User: How does this 66-residue minibinder sit on its target, holo-[acyl-carrier-protein] synthase?

Starting design: DEAIEDFADRLSEQYDRAERLQRPEPSEPFDQAFDNYLRVFLGGDDSPESLAATERALDAVVAVLQ

Target: MGILGIGIDVVEIKRIHILIKNIKIKLAHRILSNNELKKYFLTKNTSIFLAKHFAVKEASAKALGIGIQNGIFFNNFELYTEKLGKPKIRFLHNAKLLQKKFNIKHIHVSITKEKNYIHALVILEN

A model of the two together, with the target as the first chain:
Amino acid sequence: MGILGIGIDVVEIKRIHILIKNIKIKLAHRILSNNELKKYFLTKNTSIFLAKHFAVKEASAKALGIGIQNGIFFNNFELYTEKLGKPKIRFLHNAKLLQKKFNIKHIHVSITKEKNYIHALVILEN
Amino acid sequence: DEAIEDFADRLSEQYDRAERLQRPEPSEPFDQAFDNYLRVFLGGDDSPESLAATERALDAVVAVLQ
């Protein structure tokens, strides 16, 4: 039992906002899973919402050691919240196949919002 | 920031171009190039190294559409 990978990412919320202004809903469709898209349409601050999801998914890809490449996309990860508000992430599609291949049993997520930035940490454990 | 907004505008143009071309063969290569662009753009800063990386990622999107 041990740590298989660690990933961290920092996203400037302003960069998300600029991208929303330019490519609108297309940005959400690239970053979000279908379930996350449903939540996105109910969210007041879309820039913060997308920044959190992007940061967590980028951190997840870094923890895997391969990044967003070779058939792994941002919408192959899904952020959700457990009963007490604890953030969790599940791997979908090709990311789920890698989870099985690497025997990843536990995925730990921490997200922090600062004034201008979102910080995300992902730890993969077997 | 003018450079960041310029990159976002140029990306939007490539997205619109992809839709106009309706090119089925670039669907997954385009999606991969586009998501990589998002990673580079959103993960970068205004440093010359980050701007150069963003330019290369945009070039890759353009190349897939050709």

Advisor: It binds in the model through two helices and a loop. Helix 1 runs along target I18, N22 and K26, with binder D16 and E19 forming salt bridges to the lysine. On helix 2, F34, L38, F41 and L42 cover a hydrophobic patch that includes target L19, I23, L27 and F54, while binder Q32 and D35 hydrogen-bond to the backbone of the target loop spanning N70 to F74. Binder loop residues G44, D45 and D46 gather around target R15. All structures and outcomes here are computed, not measured.

User: Taking the incumbent to be the best design so far, what does the replacement L38Q do?

Advisor: The modelled interaction gets much weaker. Binder L38, on helix 2, rests against target L27 and R30, and with glutamine there is no reliable placement of the binder. Burying a polar amide in that greasy patch is probably costly. The start remains the incumbent.

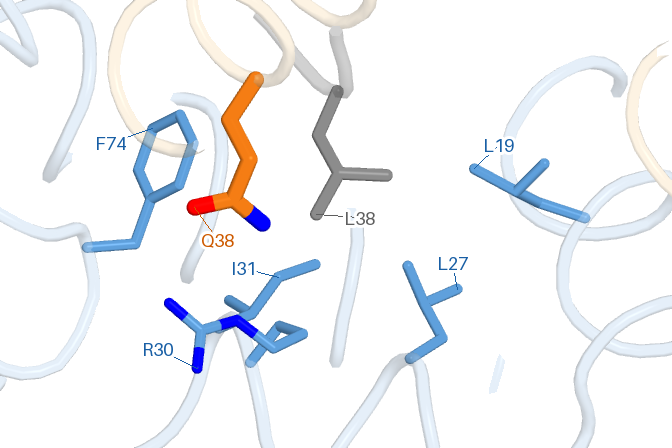
L38Q laid onto the earlier pose near target L19, L27, R30, I31 and F74, with the old side chain gray, the new one orange and target residues blue. Only one of the repeated predictions is pictured each time, with dashes for its possible hydrogen bonds; the text goes by what most predictions agree on, which may be fewer bonds.

User: What about I4W/A8L/R39V?

Advisor: The combination is predicted to be tolerated, without gain, and is not kept. On helix 1, W4 gives up isoleucine's contacts with target R15 and I18, while L8 still meets target N22. On helix 2, V39 stays against target E58 and adds I68 and F74. Gains and losses may cancel.

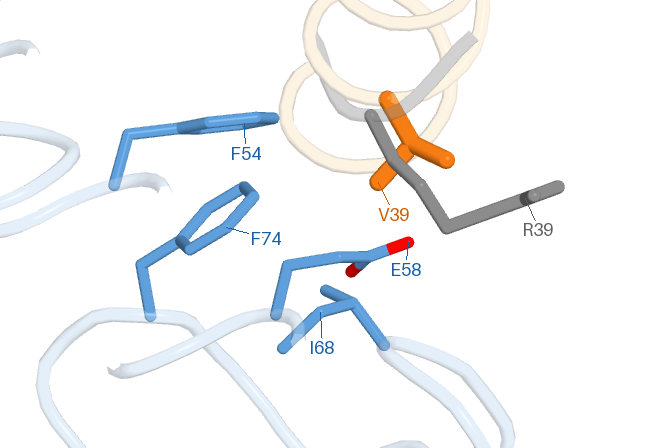
R39V with target F54, E58, I68 and F74.

User: How does D9R fare?

Advisor: It is favored by the calculation and becomes the incumbent. Either side chain at this helix 1 position only grazes target N22, so direct contacts do not explain the gain. Elsewhere, binder Y15 picks up target I23 and R30, while binder E28 loses target F73 and binder F34 loses target I23.

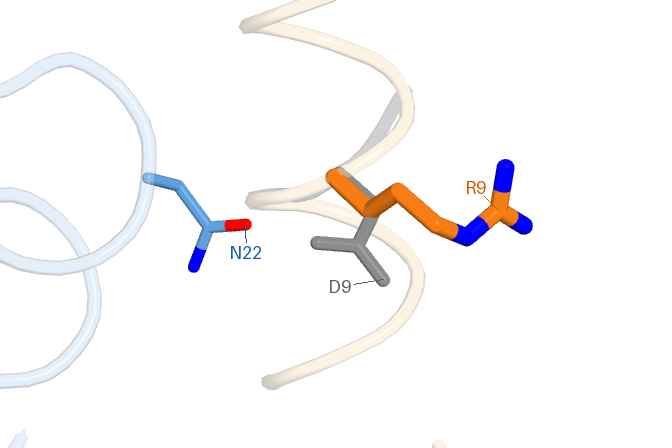
D9R beside target N22.

User: And the step with I4L/S12G/D31A?

Advisor: The modelled interaction gets much stronger, and all three are carried forward. On helix 1, L4 keeps the contacts with target R15 and I18, and G12 drops serine's hydrogen bond to target N22. On helix 2, A31 still touches target F73 but lets go of R30. Binder E5 now hydrogen-bonds to target N22, and binder A8 reaches target L19. Smaller side chains may let the helices settle differently, but this step cannot apportion the credit.

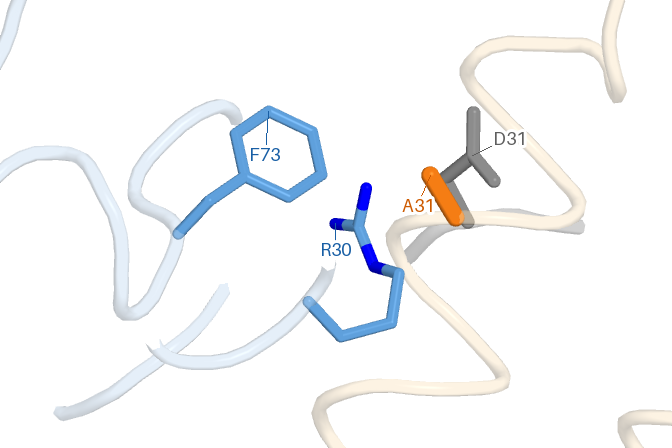
D31A with target R30 and F73.

User: What happens with Q32R?

Advisor: It is predicted to be severely damaging. Binder Q32 lies against target Q69 and F73 and hydrogen-bonds to the backbone of N70, G71 and I72. Arginine merely brushes target F73. The neutral amide seems to fit this loop in a way the longer, charged side chain cannot, and Q32 stays.

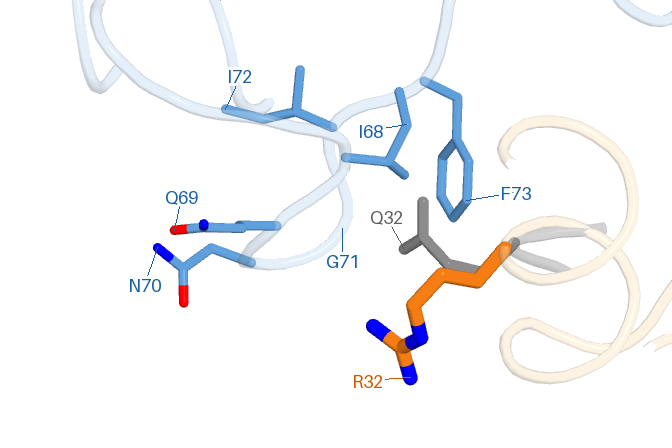
Q32R at the target loop from I68 to F73.

User: Does D16L change anything?

Advisor: Yes, the modelled interaction gets weaker. The helix 1 aspartate forms a salt bridge with target K26, whereas leucine finds no lasting partner. Losing that charge pairing is the likely cost, and D16 is retained.

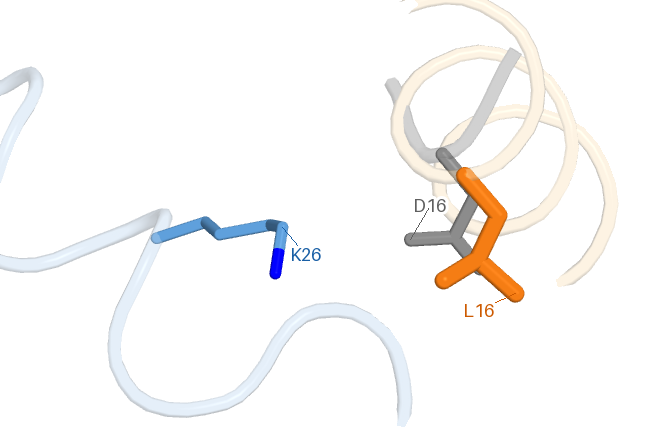
D16L beside target K26.

User: How does L4I/A8L/A31W compare?

Advisor: It comes out about level in the calculation, so the incumbent stands. Binder I4 has only a glancing touch on target R15 and I18, where leucine packs. Binder L8 keeps alanine's partners, target I18, L19 and N22, and binder W31 contacts target R30 as well as F73. The extra bulk is accommodated in this combination, to no net benefit.

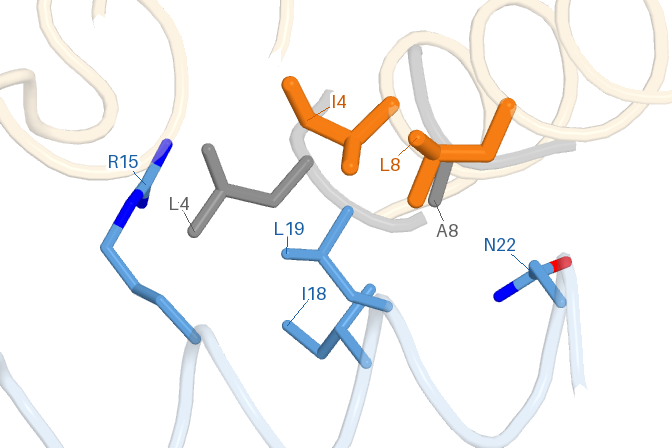
A8L and L4I with target R15, I18, L19 and N22.

User: What does N36M do?

Advisor: This replacement is predicted to be tolerated but neutral, and is not adopted. Both side chains at this helix 2 position hardly reach target I68. Binder R39 gains a salt bridge with target E58, while binder Q32 loses its hydrogen bonds to target N70 and I72, possibly an even trade.

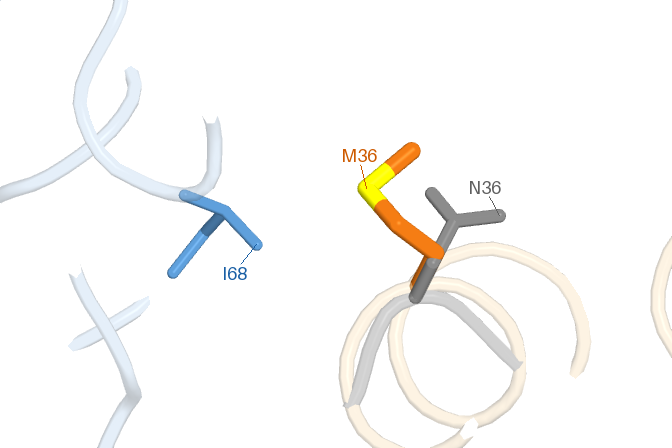
N36M beside target I68.

User: And A8V?

Advisor: The calculation strongly disfavors it, so A8 stays. Valine meets the same target residues, I18, L19 and N22, but binder L4 loses target I18 and binder E5 loses its hydrogen bond to target N22. Size alone is an unlikely cause, since leucine is tolerated here in two combinations. Valine branches right next to the backbone, which may crowd the interface or strain helix 1.

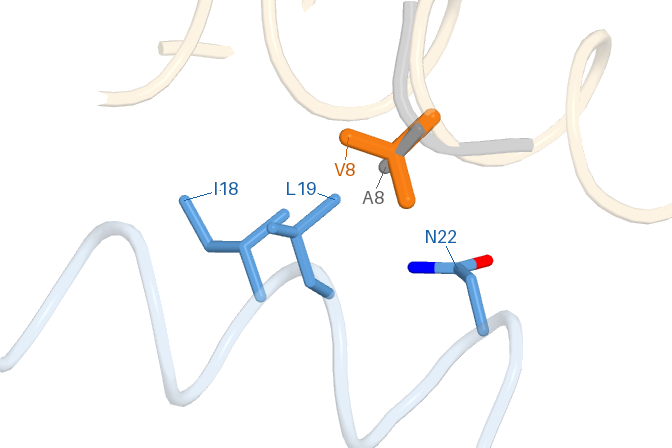
A8V with target I18, L19 and N22.

User: What is the effect of Y15A?

Advisor: The modelled interaction becomes far weaker, and Y15 is kept. Its ring extends from helix 1 to lie against target K26 and R30, probably along the hydrocarbon stems of those long side chains. Alanine appears too short to hold on to either.

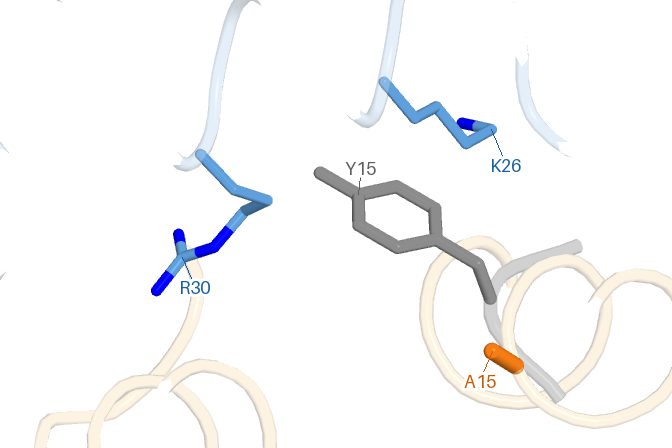
Y15A with target K26 and R30.

User: How about D35W?

Advisor: It is predicted to be very damaging and is dropped. Binder D35, on helix 2, forms a salt bridge with target R30 and a hydrogen bond to the backbone of target F74. Tryptophan loses both, although it spreads over target F54, K57, I68, F73, F74 and F77 and hydrogen-bonds to E58. Broader contact apparently cannot replace the well-placed carboxylate.

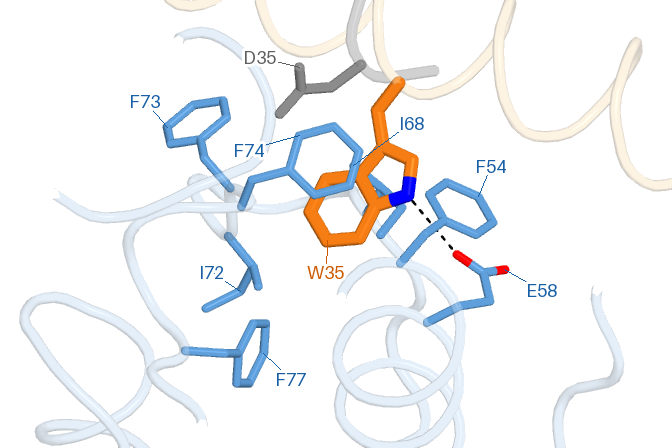
D35W with target F54, E58, I68, I72, F73, F74 and F77.

User: Where does F41W land?

Advisor: It is disfavored by the calculation, so F41 remains. Tryptophan preserves this helix 2 position's backbone hydrogen bond to target R15 and its packing against R15 and L19, and adds target I18. Binder D1 loses packing with target K14. These contacts do not clearly explain the decline, though the larger ring may fit less comfortably.

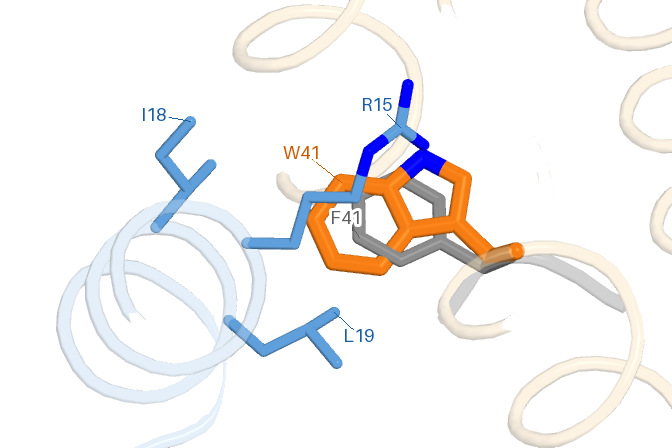
F41W with target R15, I18 and L19.

User: What comes of L4V/D16T/L42Y?

Advisor: The predicted interaction is much weaker, with no dependable binding arrangement, and none is kept. In the incumbent, L4 lies on target R15 and I18, D16 pairs with target K26, and L42 nestles among target R15, I16, L19 and F54. A larger, hydroxyl-bearing tyrosine may not suit that last site, but any of the three could contribute.

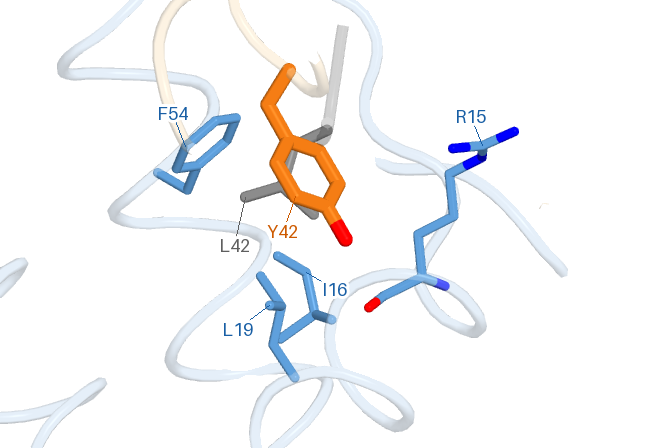
L42Y with target R15, I16, L19 and F54.

User: And D1Y/E19Y/Q32N?

Advisor: This step is heavily disfavored by the calculation, leaving the incumbent in place. At the binder's N-terminus, Y1 touches target K14 without aspartate's salt bridge. On helix 1, Y19 loses the salt bridge to target K26. Binder N32 keeps only target F73, so the shorter amide probably cannot reach the loop backbone. The separate costs are unknown.

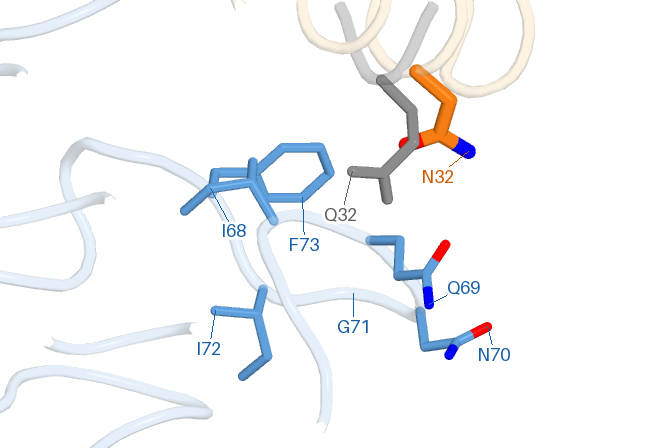
Q32N at the target loop from I68 to F73.

User: What does L11A give?

Advisor: It is predicted to be advantageous and joins the incumbent. On helix 1, leucine only skims target L19 and I23, and alanine skims just I23. Binder E19 adds packing against target K26, while binder D1 loses it against target K14. Removing bulk may help the helix seat itself, though the contacts offer little explanation.

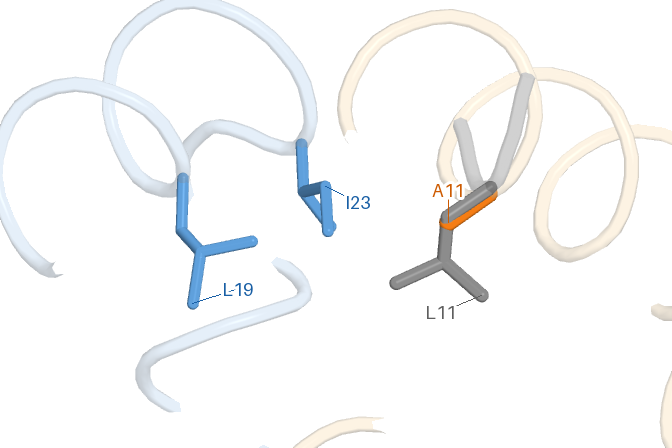
L11A with target L19 and I23.

User: How does A8Q/L38I/D45Q do?

Advisor: The modelled interaction weakens sharply, and the set is discarded. Binder Q8 keeps alanine's partners but brings a polar group to target I18 and L19. Binder I38 adds target R30, F54 and F74 to leucine's L19 and L27. In the binder loop, Q45 loses the backbone hydrogen bond to target R15. No single replacement can be blamed.

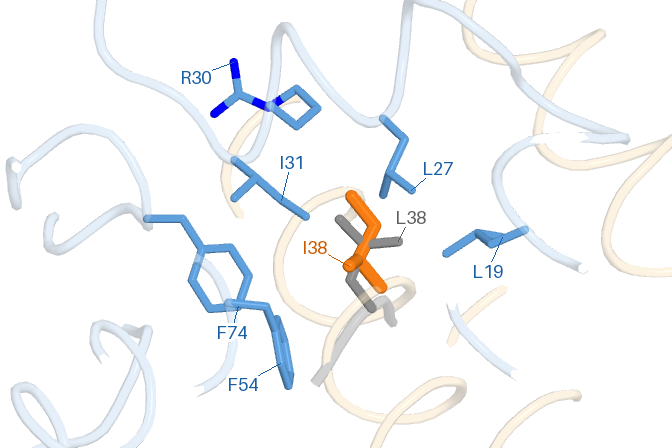
L38I with target L19, L27, R30, I31, F54 and F74.

User: What about L4Q/D35H/L38I?

Advisor: Together they are predicted to be highly damaging, with no trustworthy docked position, so the incumbent holds. Binder Q4 puts an amide where leucine meets target R15 and I18, H35 removes the carboxylate that pairs with target R30, and I38 reshapes the side chain facing target L19 and L27. Each is a plausible cause.

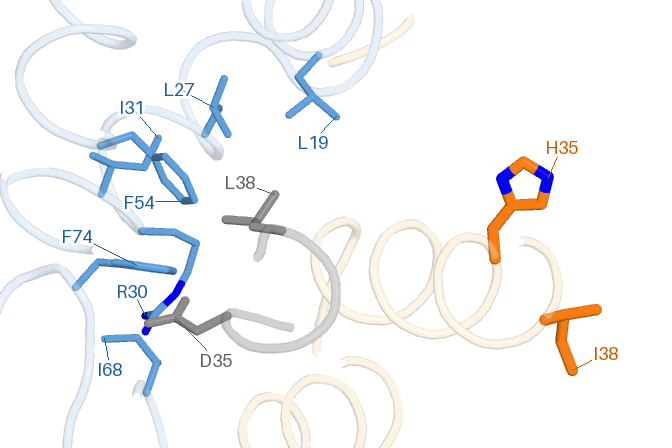
L38I and D35H laid onto the earlier pose near target L19, L27, R30, I31, F54, I68 and F74.

User: And A31D?

Advisor: The modelled interaction gets weaker, so A31 stays. Aspartate keeps target F73 and recovers its salt bridge, backbone hydrogen bond and packing with target R30. Those may not repay the cost of stripping water from a charge close to binder D35, which already pairs with that arginine. This lone reversal suggests that D31A contributes to the earlier gain from I4L/S12G/D31A.

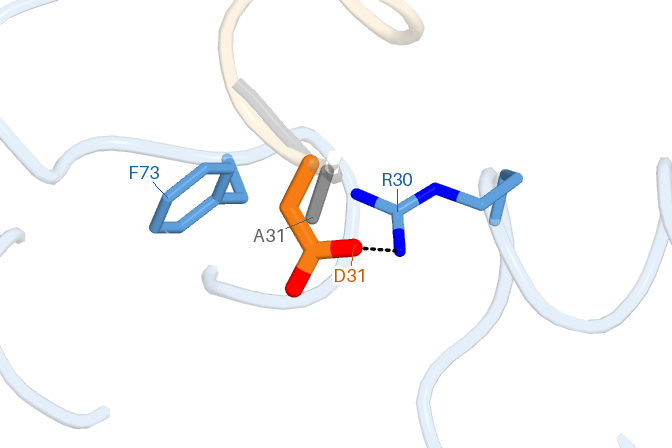
A31D with target R30 and F73.

User: Which design ranks highest, and what does this target want from a binder?

Advisor: The best carries I4L/D9R/L11A/S12G/D31A, and its modelled interaction is much stronger than the start's.

Its sequence: DEALEDFARRAGEQYDRAERLQRPEPSEPFAQAFDNYLRVFLGGDDSPESLAATERALDAVVAVLQ

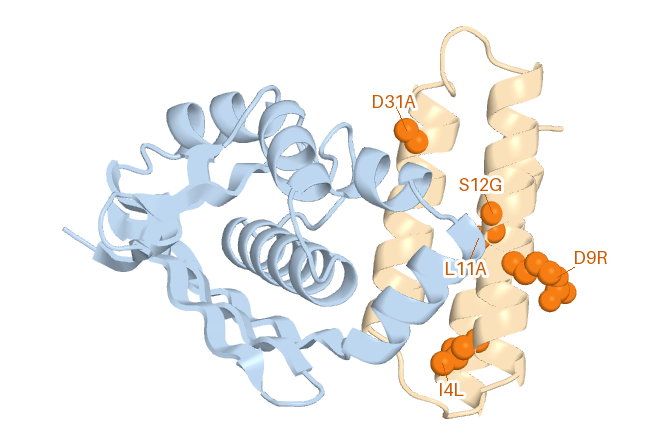
The whole final complex, target pale blue and binder pale orange, with side chains that differ from the start as orange spheres.

The predictions favor a helix 2 with precise polar anchors: glutamine at 32 for the target's loop backbone, and aspartate at 35 for target R30 and F74. Beside them, they favor binder L38, F41 and L42 on the hydrophobic patch around target L19. On helix 1, they favor an aromatic Y15 against target K26 and R30, and an acidic D16 facing that lysine. The best design also retains the binder loop around target R15, though no step isolates its value.

Small residues suit binder positions 8, 11 and 31, and arginine is preferred to aspartate at 9 for unclear reasons. The calculations argue against valine at 8, arginine at 32, tryptophan at 35 or 41, and a polar amide at 38. Extra contacts or another salt bridge do not reliably strengthen the predicted interaction; fit at these positions appears to matter more.